User: The target is a bacterial SWIM-type domain-containing protein, and the binder is an 87-residue minibinder.

Target sequence: MIEEHDALTIRCPQLGGEVPFRYCRTVNEGLPCRQVIICWEFRFAIRAFLNEHYSVDQIERALASPAKTRIQTIVELVEKARKSKNEEKR

Starting binder: SSSSSDSDKMKLLKTLKKLAKPLAKKAKDLGQIELAGALTLLAAEIDNPDDIDAVVKLAKQIADLIEDFLGDDKDGKTFISTVAAIS

Predicted complex (target, then binder):
């Protein structure tokens, strides 16, 4: 279940604060952050999680992707929150 | 150039930064992980903004979400009113 670890939190060095795993696995245009393994490998079986829920191609794209600006990431998070609200109210 | 100084805008933005941490925690407790992440990132951007007007625009968008999910919360109301004062 892809949401299994979503509530776990970790300090993100990019953001300077605590973030949930759901953010880390979706921040990269719906794919994991390029640093997700380094951040999470001591918390749970992150590599097994990635292999279970993502294709090899998705994992390679996520880990090789360039960093997004913080502004762009905020824009995407706001848009995702709006879509979640709209679908609930539909 | 603006009708208010960048110093006045930054004072209000720093108030939003102080509110962002408790609001992000409350958003996480409601299952609103995207809102919590946006608040956390907004606070980080306020620490070192390259474009104050872009930060204000995003703060307004986040305030709309706070109204929807945390509109009855005391810190949420303060966030919304603080954002309105920047305009």
């Amino acid at each position: 279940m892809i949401e299994e670890h979503d509530a776990l939190t970790i300090r993100c060095p990019q953001l300077g604060g605590e973030v949930p795993f759901r953010y880390c696995r979706t921040v990269n245009e719906g794919l994991p952050c390029r640093q997700v393994i380094i951040c999470w490998e001591f918390r749970f079986a992150i590599r097994a999680f990635l292999n279970e829920h993502y294709s090899v191609d998705q994992i390679e794209r996520a880990l090789a992707s360039p960093a997004k600006t913080r502004i762009q990431t905020i824009v995407e998070l706001v848009e995702k929150a709006r879509k979640s609200k709209n679908e609930e109210k539909r | 150039s603006s009708s208010s100084s960048d110093s006045d805008k930054m004072k209000l933005l720093k108030t939003l930064k102080k509110l962002a941490k408790p609001l992000a925690k409350k958003a996480k407790d409601l299952g609103q992980i995207e809102l919590a992440g946006a608040l956390t990132l907004l606070a980080a951007e306020i620490d070192n903004p390259d474009d104050i007007d872009a930060v204000v625009k995003l703060a307004k968008q986040i305030a709309d979400l706070i109204e929807d999910f945390l509109g009855d919360d005391k810190d949420g109301k303060t966030f919304i009113s603080t954002v309105a004062a920047i305009s």

Advisor: Nothing here was measured; all structures and effects on binding are a model's predictions.

User: The first variant combines Lys28→Glu in binder helix 1 with Thr40→Asn and Leu42→Val in helix 2. Lys28 grazes target Glu18, Thr40 rests on target Leu15, and Leu42 brushes target Ile74. What happens?

Advisor: Predicted affinity rises, and this becomes the incumbent. Glu28 and Val42 sit more closely against their respective partners, while Asn40 hydrogen-bonds to the backbone of target Leu15. An amide suits exposed backbone, but any of the substitutions could contribute.

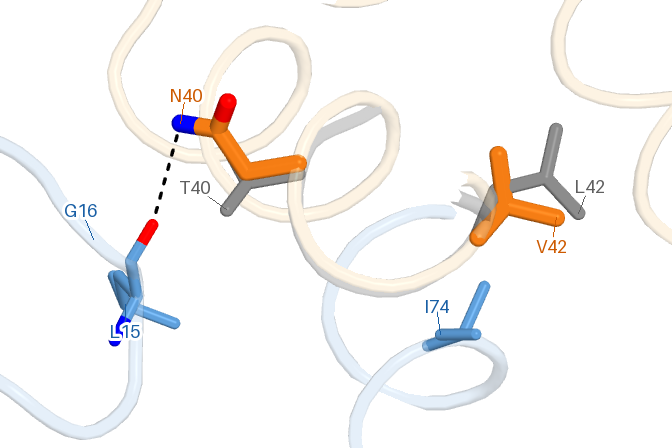
Thr40→Asn and Leu42→Val by target Leu15, Gly16 and Ile74, with the old binder laid onto the new pose, old side chains gray, new ones orange and target residues blue. Each close-up shows one of several predicted models, with close polar atoms joined by dashes; the discussion ignores those that don't recur across predictions.

User: What about Gln61→Glu in helix 3, where the glutamine lies against target Arg82?

Advisor: Predicted affinity holds level, so the incumbent stays. Glu61 forms a salt bridge with that arginine, perhaps only repaying the cost of shedding water.

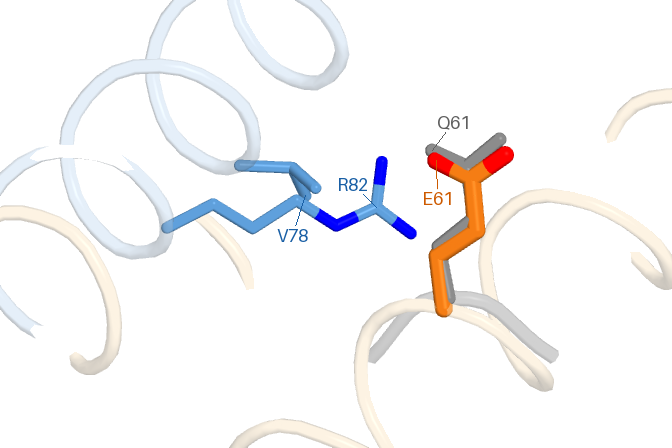
Gln61→Glu beside target Val78 and Arg82.

User: Consider Ile33→Leu, Glu45→Lys and Ile62→Ser. In helix 2, Ile33 contacts target Val19, Pro20 and Tyr23, while Glu45 pairs with target Arg70 and touches Ile71. In helix 3, Ile62 skims target Ile74 and Val78.

Advisor: This scores far below the incumbent, and the binder cannot be placed reliably. Lysine could repel target Arg70, and serine could weaken the binder's hydrophobic packing, but the causes are inseparable.

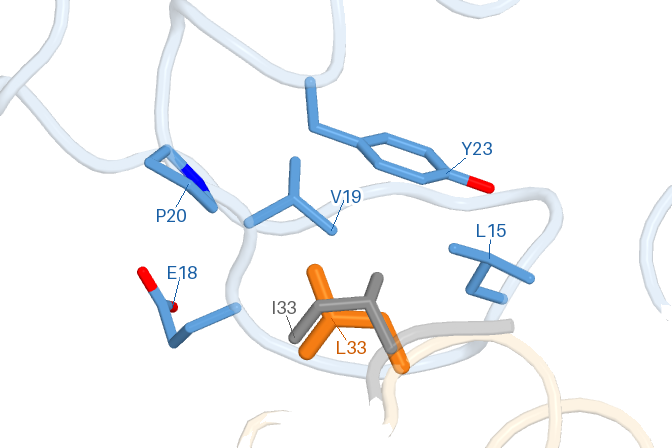
Ile33→Leu near target Val19, Pro20 and Tyr23.

User: And Glu34→Ser, Glu45→Pro and Asp68→Glu? Glu34, in helix 2, lies on target Leu77, Lys80 and Ala81. Glu45 forms a salt bridge with target Arg70, as does Asp68, in helix 3, with target Lys85.

Advisor: Predicted affinity falls steeply. Ser34 keeps the same neighbours, but both salt bridges disappear, leaving Pro45 with a backbone hydrogen bond to target Arg70 and Glu68 merely touching target Lys85. Binder Ala44 leaves target Arg70, while binder Asp51 and Ala54 meet target Ile71. Proline may distort the helix, though it is not tested alone.

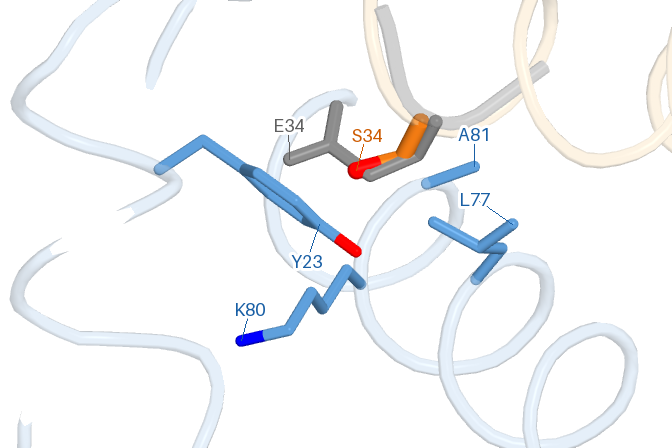
Glu34→Ser by target Leu77, Lys80 and Ala81.

User: Take Glu34→Met, Asn40→Gln and Leu41→Phe, all in helix 2. Glu34 touches target Leu77, Lys80 and Ala81, Asn40 bonds to the target backbone, and Leu41 nestles among target Leu15, Arg70, Thr73 and Ile74.

Advisor: The combination is predicted to be severely damaging, with no dependable binding pose. Phenylalanine may crowd an enclosed site, or glutamine may overreach the backbone.

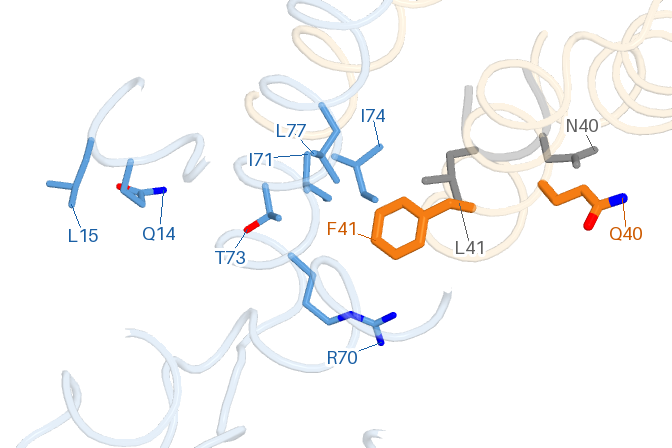
Leu41→Phe and Asn40→Gln near target Leu15, Arg70, Thr73 and Ile74.

User: What does the reversion Glu28→Lys do alone? Glu28 currently rests against target Glu18.

Advisor: Predicted affinity is lower, so Glu28 stays. The lysine makes only glancing contact. Charge alone would favor lysine beside a glutamate, which suggests that local fit matters more and that Glu28 contributed to the first gain.

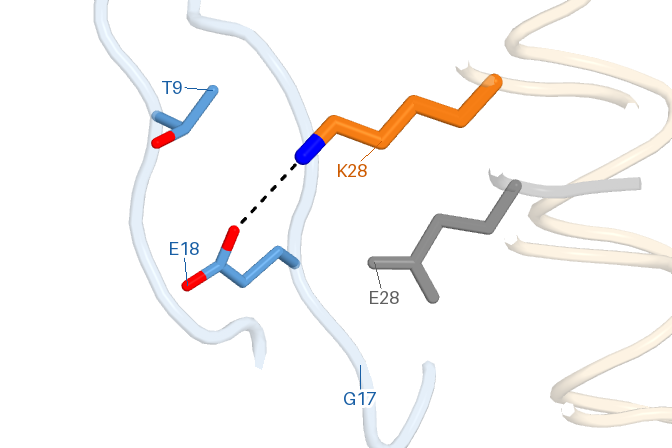
Glu28→Lys beside target Gly17 and Glu18.

User: How does Asp68→Asn fare, given the aspartate's salt bridge with target Lys85?

Advisor: It is predicted to be tolerated, without displacing the incumbent. Asn68 hardly reaches the lysine, so that ion pair appears dispensable.

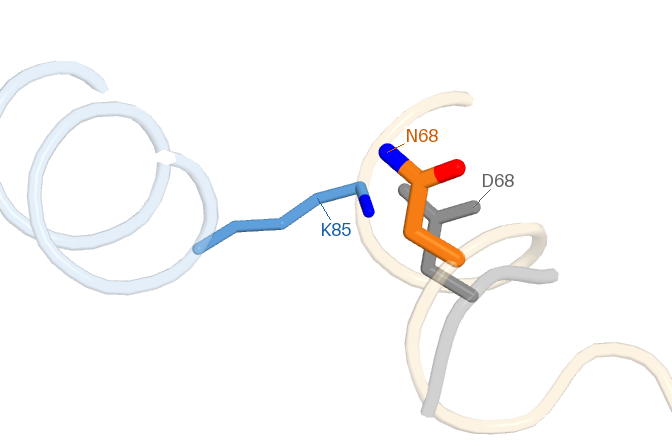
Asp68→Asn beside target Lys85.

User: And Asp64→Ser in helix 3? The aspartate just brushes target Arg82.

Advisor: The variant scores level with the incumbent and is not kept. Ser64 has no lasting target contact, and there was probably little to lose.

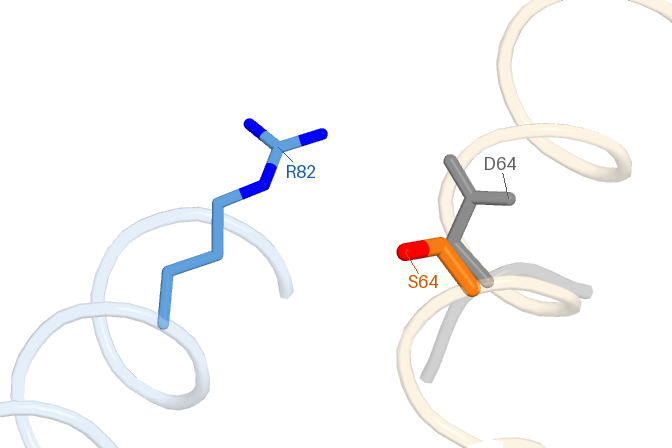
Asp64→Ser near target Arg82.

User: Suppose Asp50→Lys in a loop, Gln61→Glu, and Ala85→Ile in helix 4 come together. Only Gln61 steadily touches the target, at Arg82.

Advisor: Predicted affinity is essentially unchanged, and the incumbent stands. Lys50 and Ile85 stay clear of the target. Glu61 again pairs with target Arg82, and binder Glu34 with target Arg22, so extra salt bridges need not bring a gain.

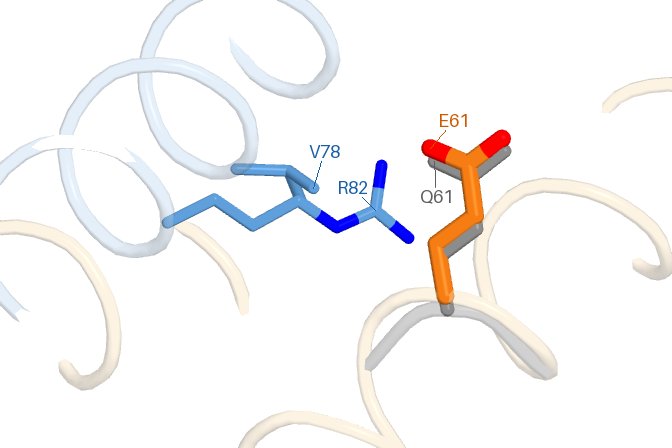
Gln61→Glu with target Val78 and Arg82.

User: What of Val42→Phe, Ile62→Tyr and Leu65→Gly? Val42 contacts target Ile74, Ile62 grazes target Ile74 and Val78, and Leu65, in helix 3, covers target Val78, Ala81 and Arg82.

Advisor: Predicted affinity drops sharply, and the pose becomes uncertain. Glycine removes a hydrophobic side chain and tends to loosen helices, while the aromatic rings may not fit. Any of these could be responsible.

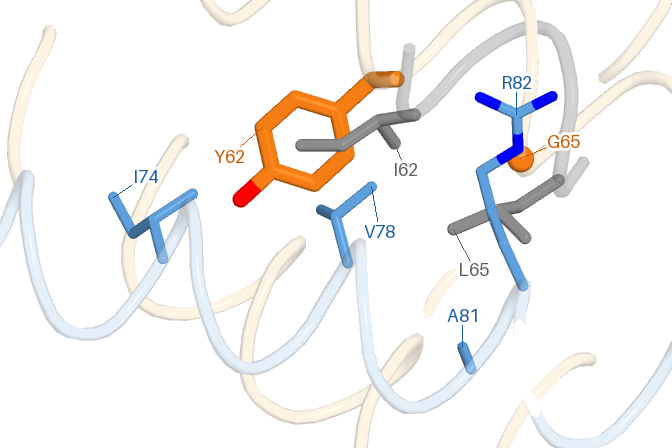
Leu65→Gly and Ile62→Tyr near target Ile74, Val78, Ala81 and Arg82.

User: How about Glu34→Asn alone, where the glutamate lies across target Leu77, Lys80 and Ala81?

Advisor: This is predicted to be advantageous and becomes the incumbent. Asn34 retains those contacts and adds a hydrogen bond to target Tyr23. A short, neutral amide probably suits this partly hydrophobic spot while reaching the tyrosine's hydroxyl.

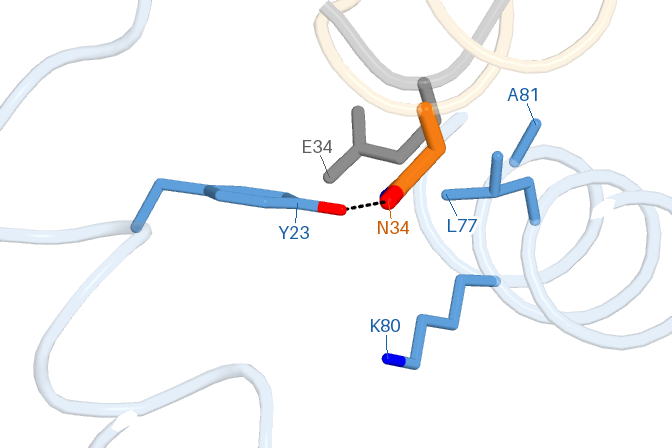
Glu34→Asn among target Tyr23, Leu77, Lys80 and Ala81.

User: Then Asn40→Val? The asparagine now hydrogen-bonds to the backbone of target Leu15 and Gly16.

Advisor: It scores well below the incumbent. Val40 holds no steady contact, and binder Ile33 and Asn34 lose their contact and hydrogen bond, respectively, with target Tyr23. Valine's side chain cannot hydrogen-bond, and losing that anchor seems to unsettle its neighbours.

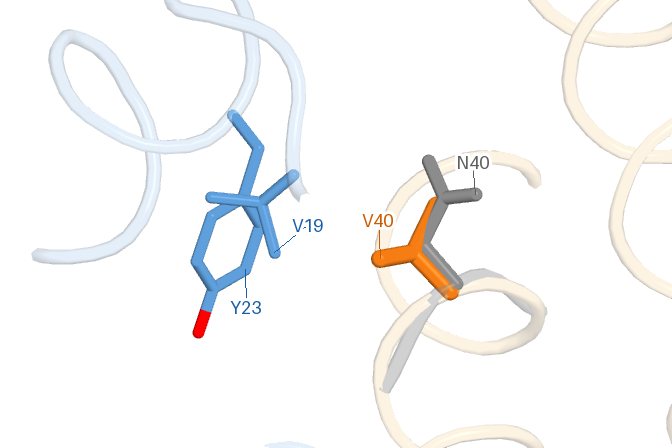
Asn40→Val with target Val19 and Tyr23, the old binder laid onto the new pose.

User: What follows from Val42→Ile, with the valine against target Ile74?

Advisor: There is no appreciable change in predicted affinity, and Val42 remains. Ile42 touches that residue only lightly, suggesting that the extra carbon adds no useful packing.

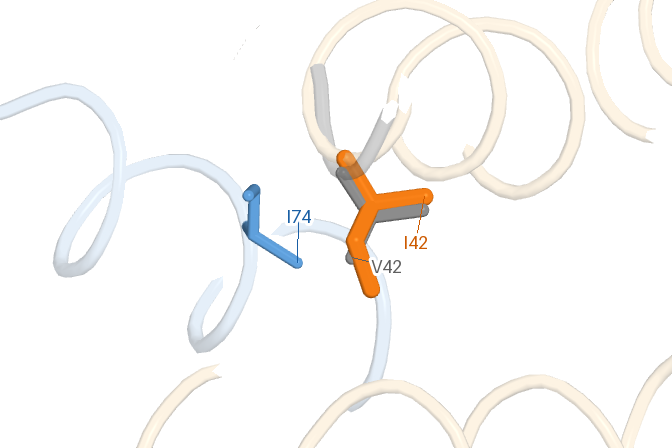
Val42→Ile beside target Ile74.

User: And Ala44→Arg in helix 2? The alanine sits against target Arg70 and hydrogen-bonds to it through the backbone.

Advisor: Predicted affinity is higher, making this the incumbent. Arg44 still lies on target Arg70 and reaches the backbone of target Pro13 with a hydrogen bond. That reach apparently outweighs the like charge of nearby target Arg11.

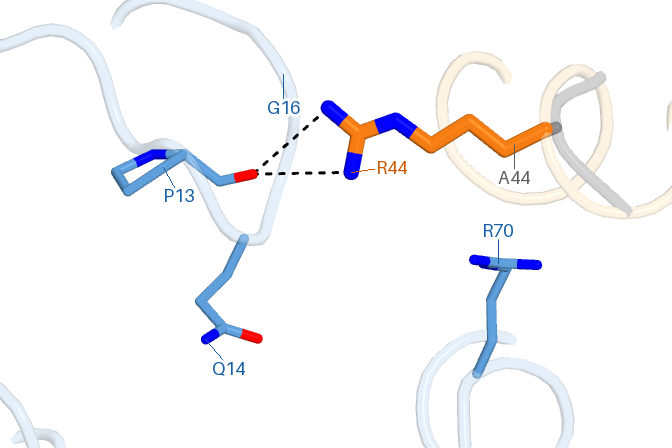
Ala44→Arg near target Pro13, Gln14 and Arg70.

User: What about Asn40→Met, replacing the amide that bonds to the backbone of target Leu15 and Gly16?

Advisor: Predicted affinity is much lower. Met40 only skims target Leu15, binder Glu28 loses its packing and backbone hydrogen bond with target Glu18, and binder Ile33 leaves target Tyr23. As with valine, a nonpolar side chain seems unable to replace the hydrogen bonds.

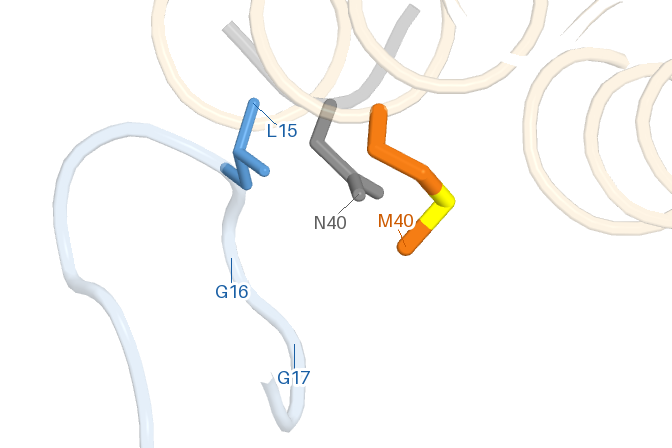
Asn40→Met beside target Leu15, Gly16 and Gly17.

User: Consider Asp50→Lys with Ala54→Val and Phe69→Tyr in helix 3. Neither Asp50 nor Ala54 has a steady target contact, and Phe69 leans on target Lys85.

Advisor: The variant scores above the incumbent, and all three substitutions carry forward. Val54 meets target Ile71, and Tyr69 keeps the lysine contact while hydrogen-bonding to the backbone of target Ala81 and Lys85. Lys50 still touches nothing, so the added hydrophobic contact and hydroxyl are likelier explanations, though neither is isolated.

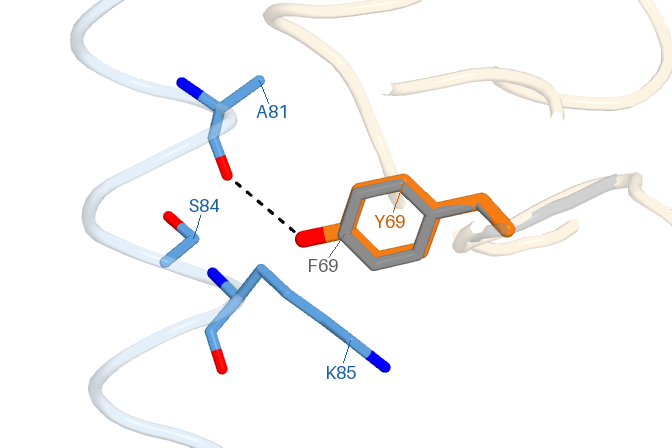
Phe69→Tyr by target Ala81, Ser84 and Lys85.

User: How do Asn40→Lys, Leu65→Arg and Tyr69→Lys fare? Asn40 and Tyr69 both bond to target backbone, and Leu65 covers target Val78, Ala81 and Arg82.

Advisor: They are predicted to be highly damaging together, and no trustworthy pose emerges. Besides replacing those anchors, they put positive charges near target Arg82 and Lys85, plausibly adding repulsion.

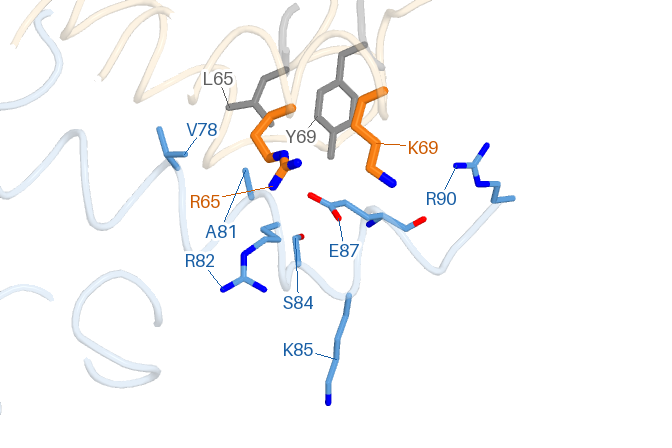
Leu65→Arg and Tyr69→Lys near target Val78, Ala81, Arg82 and Lys85.

User: And Asn34→Glu, Val42→Leu and Gln61→Tyr? Asn34 bonds to target Tyr23, while Val42 now only grazes target Ile74, and Gln61 target Val78 and Arg82.

Advisor: Predicted affinity falls a long way. Glu34 loses target Tyr23, binder Glu28 loses target Glu18, and Leu42 remains marginal. Yet Tyr61 spreads over target Val75, Val78, Glu79 and Arg82, hydrogen-bonding to Glu79, and binder Leu41, Arg44 and Asp64 gain contacts too. Undoing the favorable Asn34 probably contributes, but the contacts do not explain so large a fall.

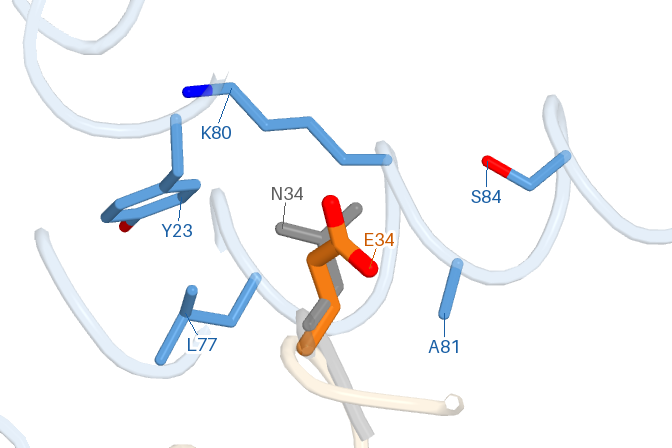
Asn34→Glu among target Tyr23, Leu77, Lys80 and Ala81.

User: What about Glu28→Gln, Arg44→His and Tyr69→His? The old residues hydrogen-bond to target backbone: Glu28 at Glu18, Arg44 at Pro13, and Tyr69 at Ala81 and Lys85.

Advisor: This scores far below the incumbent. Gln28 preserves its contacts, and binder Val42 settles against target Ile74. His44 bonds to target Arg70 instead of Pro13, and His69 loses steady contact altogether. The histidines may be too short, although the blame cannot be divided.

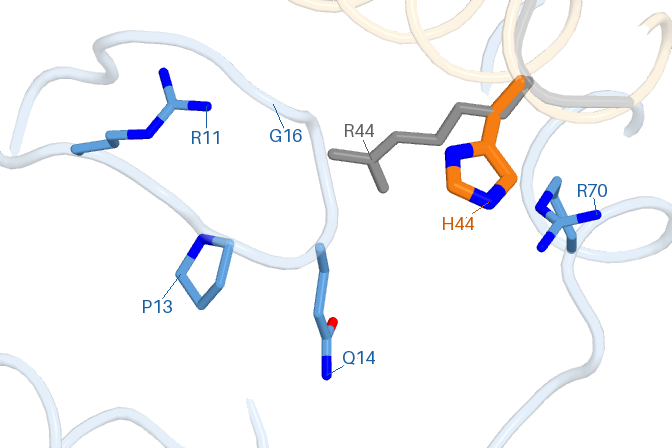
Arg44→His near target Arg11, Pro13 and Arg70.

User: Which design is best overall?

Advisor: It is the incumbent carrying Lys28→Glu, Glu34→Asn, Thr40→Asn, Leu42→Val, Ala44→Arg, Asp50→Lys, Ala54→Val and Phe69→Tyr. Its predicted affinity is far higher than the starting binder's, and its interface is modelled with confidence.

Final binder: SSSSSDSDKMKLLKTLKKLAKPLAKKAEDLGQINLAGALNLVAREIDNPKDIDVVVKLAKQIADLIEDYLGDDKDGKTFISTVAAIS

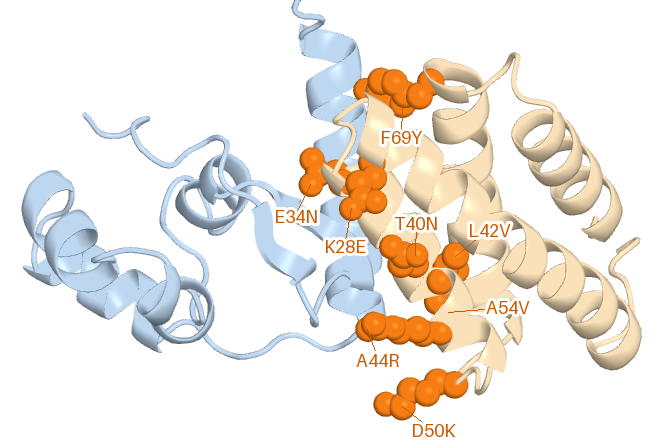
The final complex, with the target pale blue, the binder pale orange and side chains that differ from the start as orange spheres.

User: What does this target want from a binder?

Advisor: The predictions favor hydrophobic packing along a target helix, secured by well-placed hydrogen bonds. Binder Leu41, Val54, Leu58 and Leu65 cover the face bearing target Ile71, Ile74, Val78 and Ala81, while binder Ile33 rests on target Val19, Pro20 and Tyr23.

Single substitutions support binder Asn40 for the backbone of target Leu15 and Gly16, Asn34 for target Tyr23, Arg44 for the backbone of target Pro13, and Glu28 beside target Glu18. Binder Tyr69, bonding to target backbone, and Glu45, pairing with target Arg70, also look valuable, though they change only in combinations. Salt bridges from binder positions 61 and 68 make little predicted difference.

The predictions argue against valine or methionine at binder position 40 and lysine at 28. Less certainly, they disfavor proline at 45, glycine at 65, aromatic bulk at 41, 42 or 62, histidine at 44 or 69, and positive charge at 45, 65 or 69.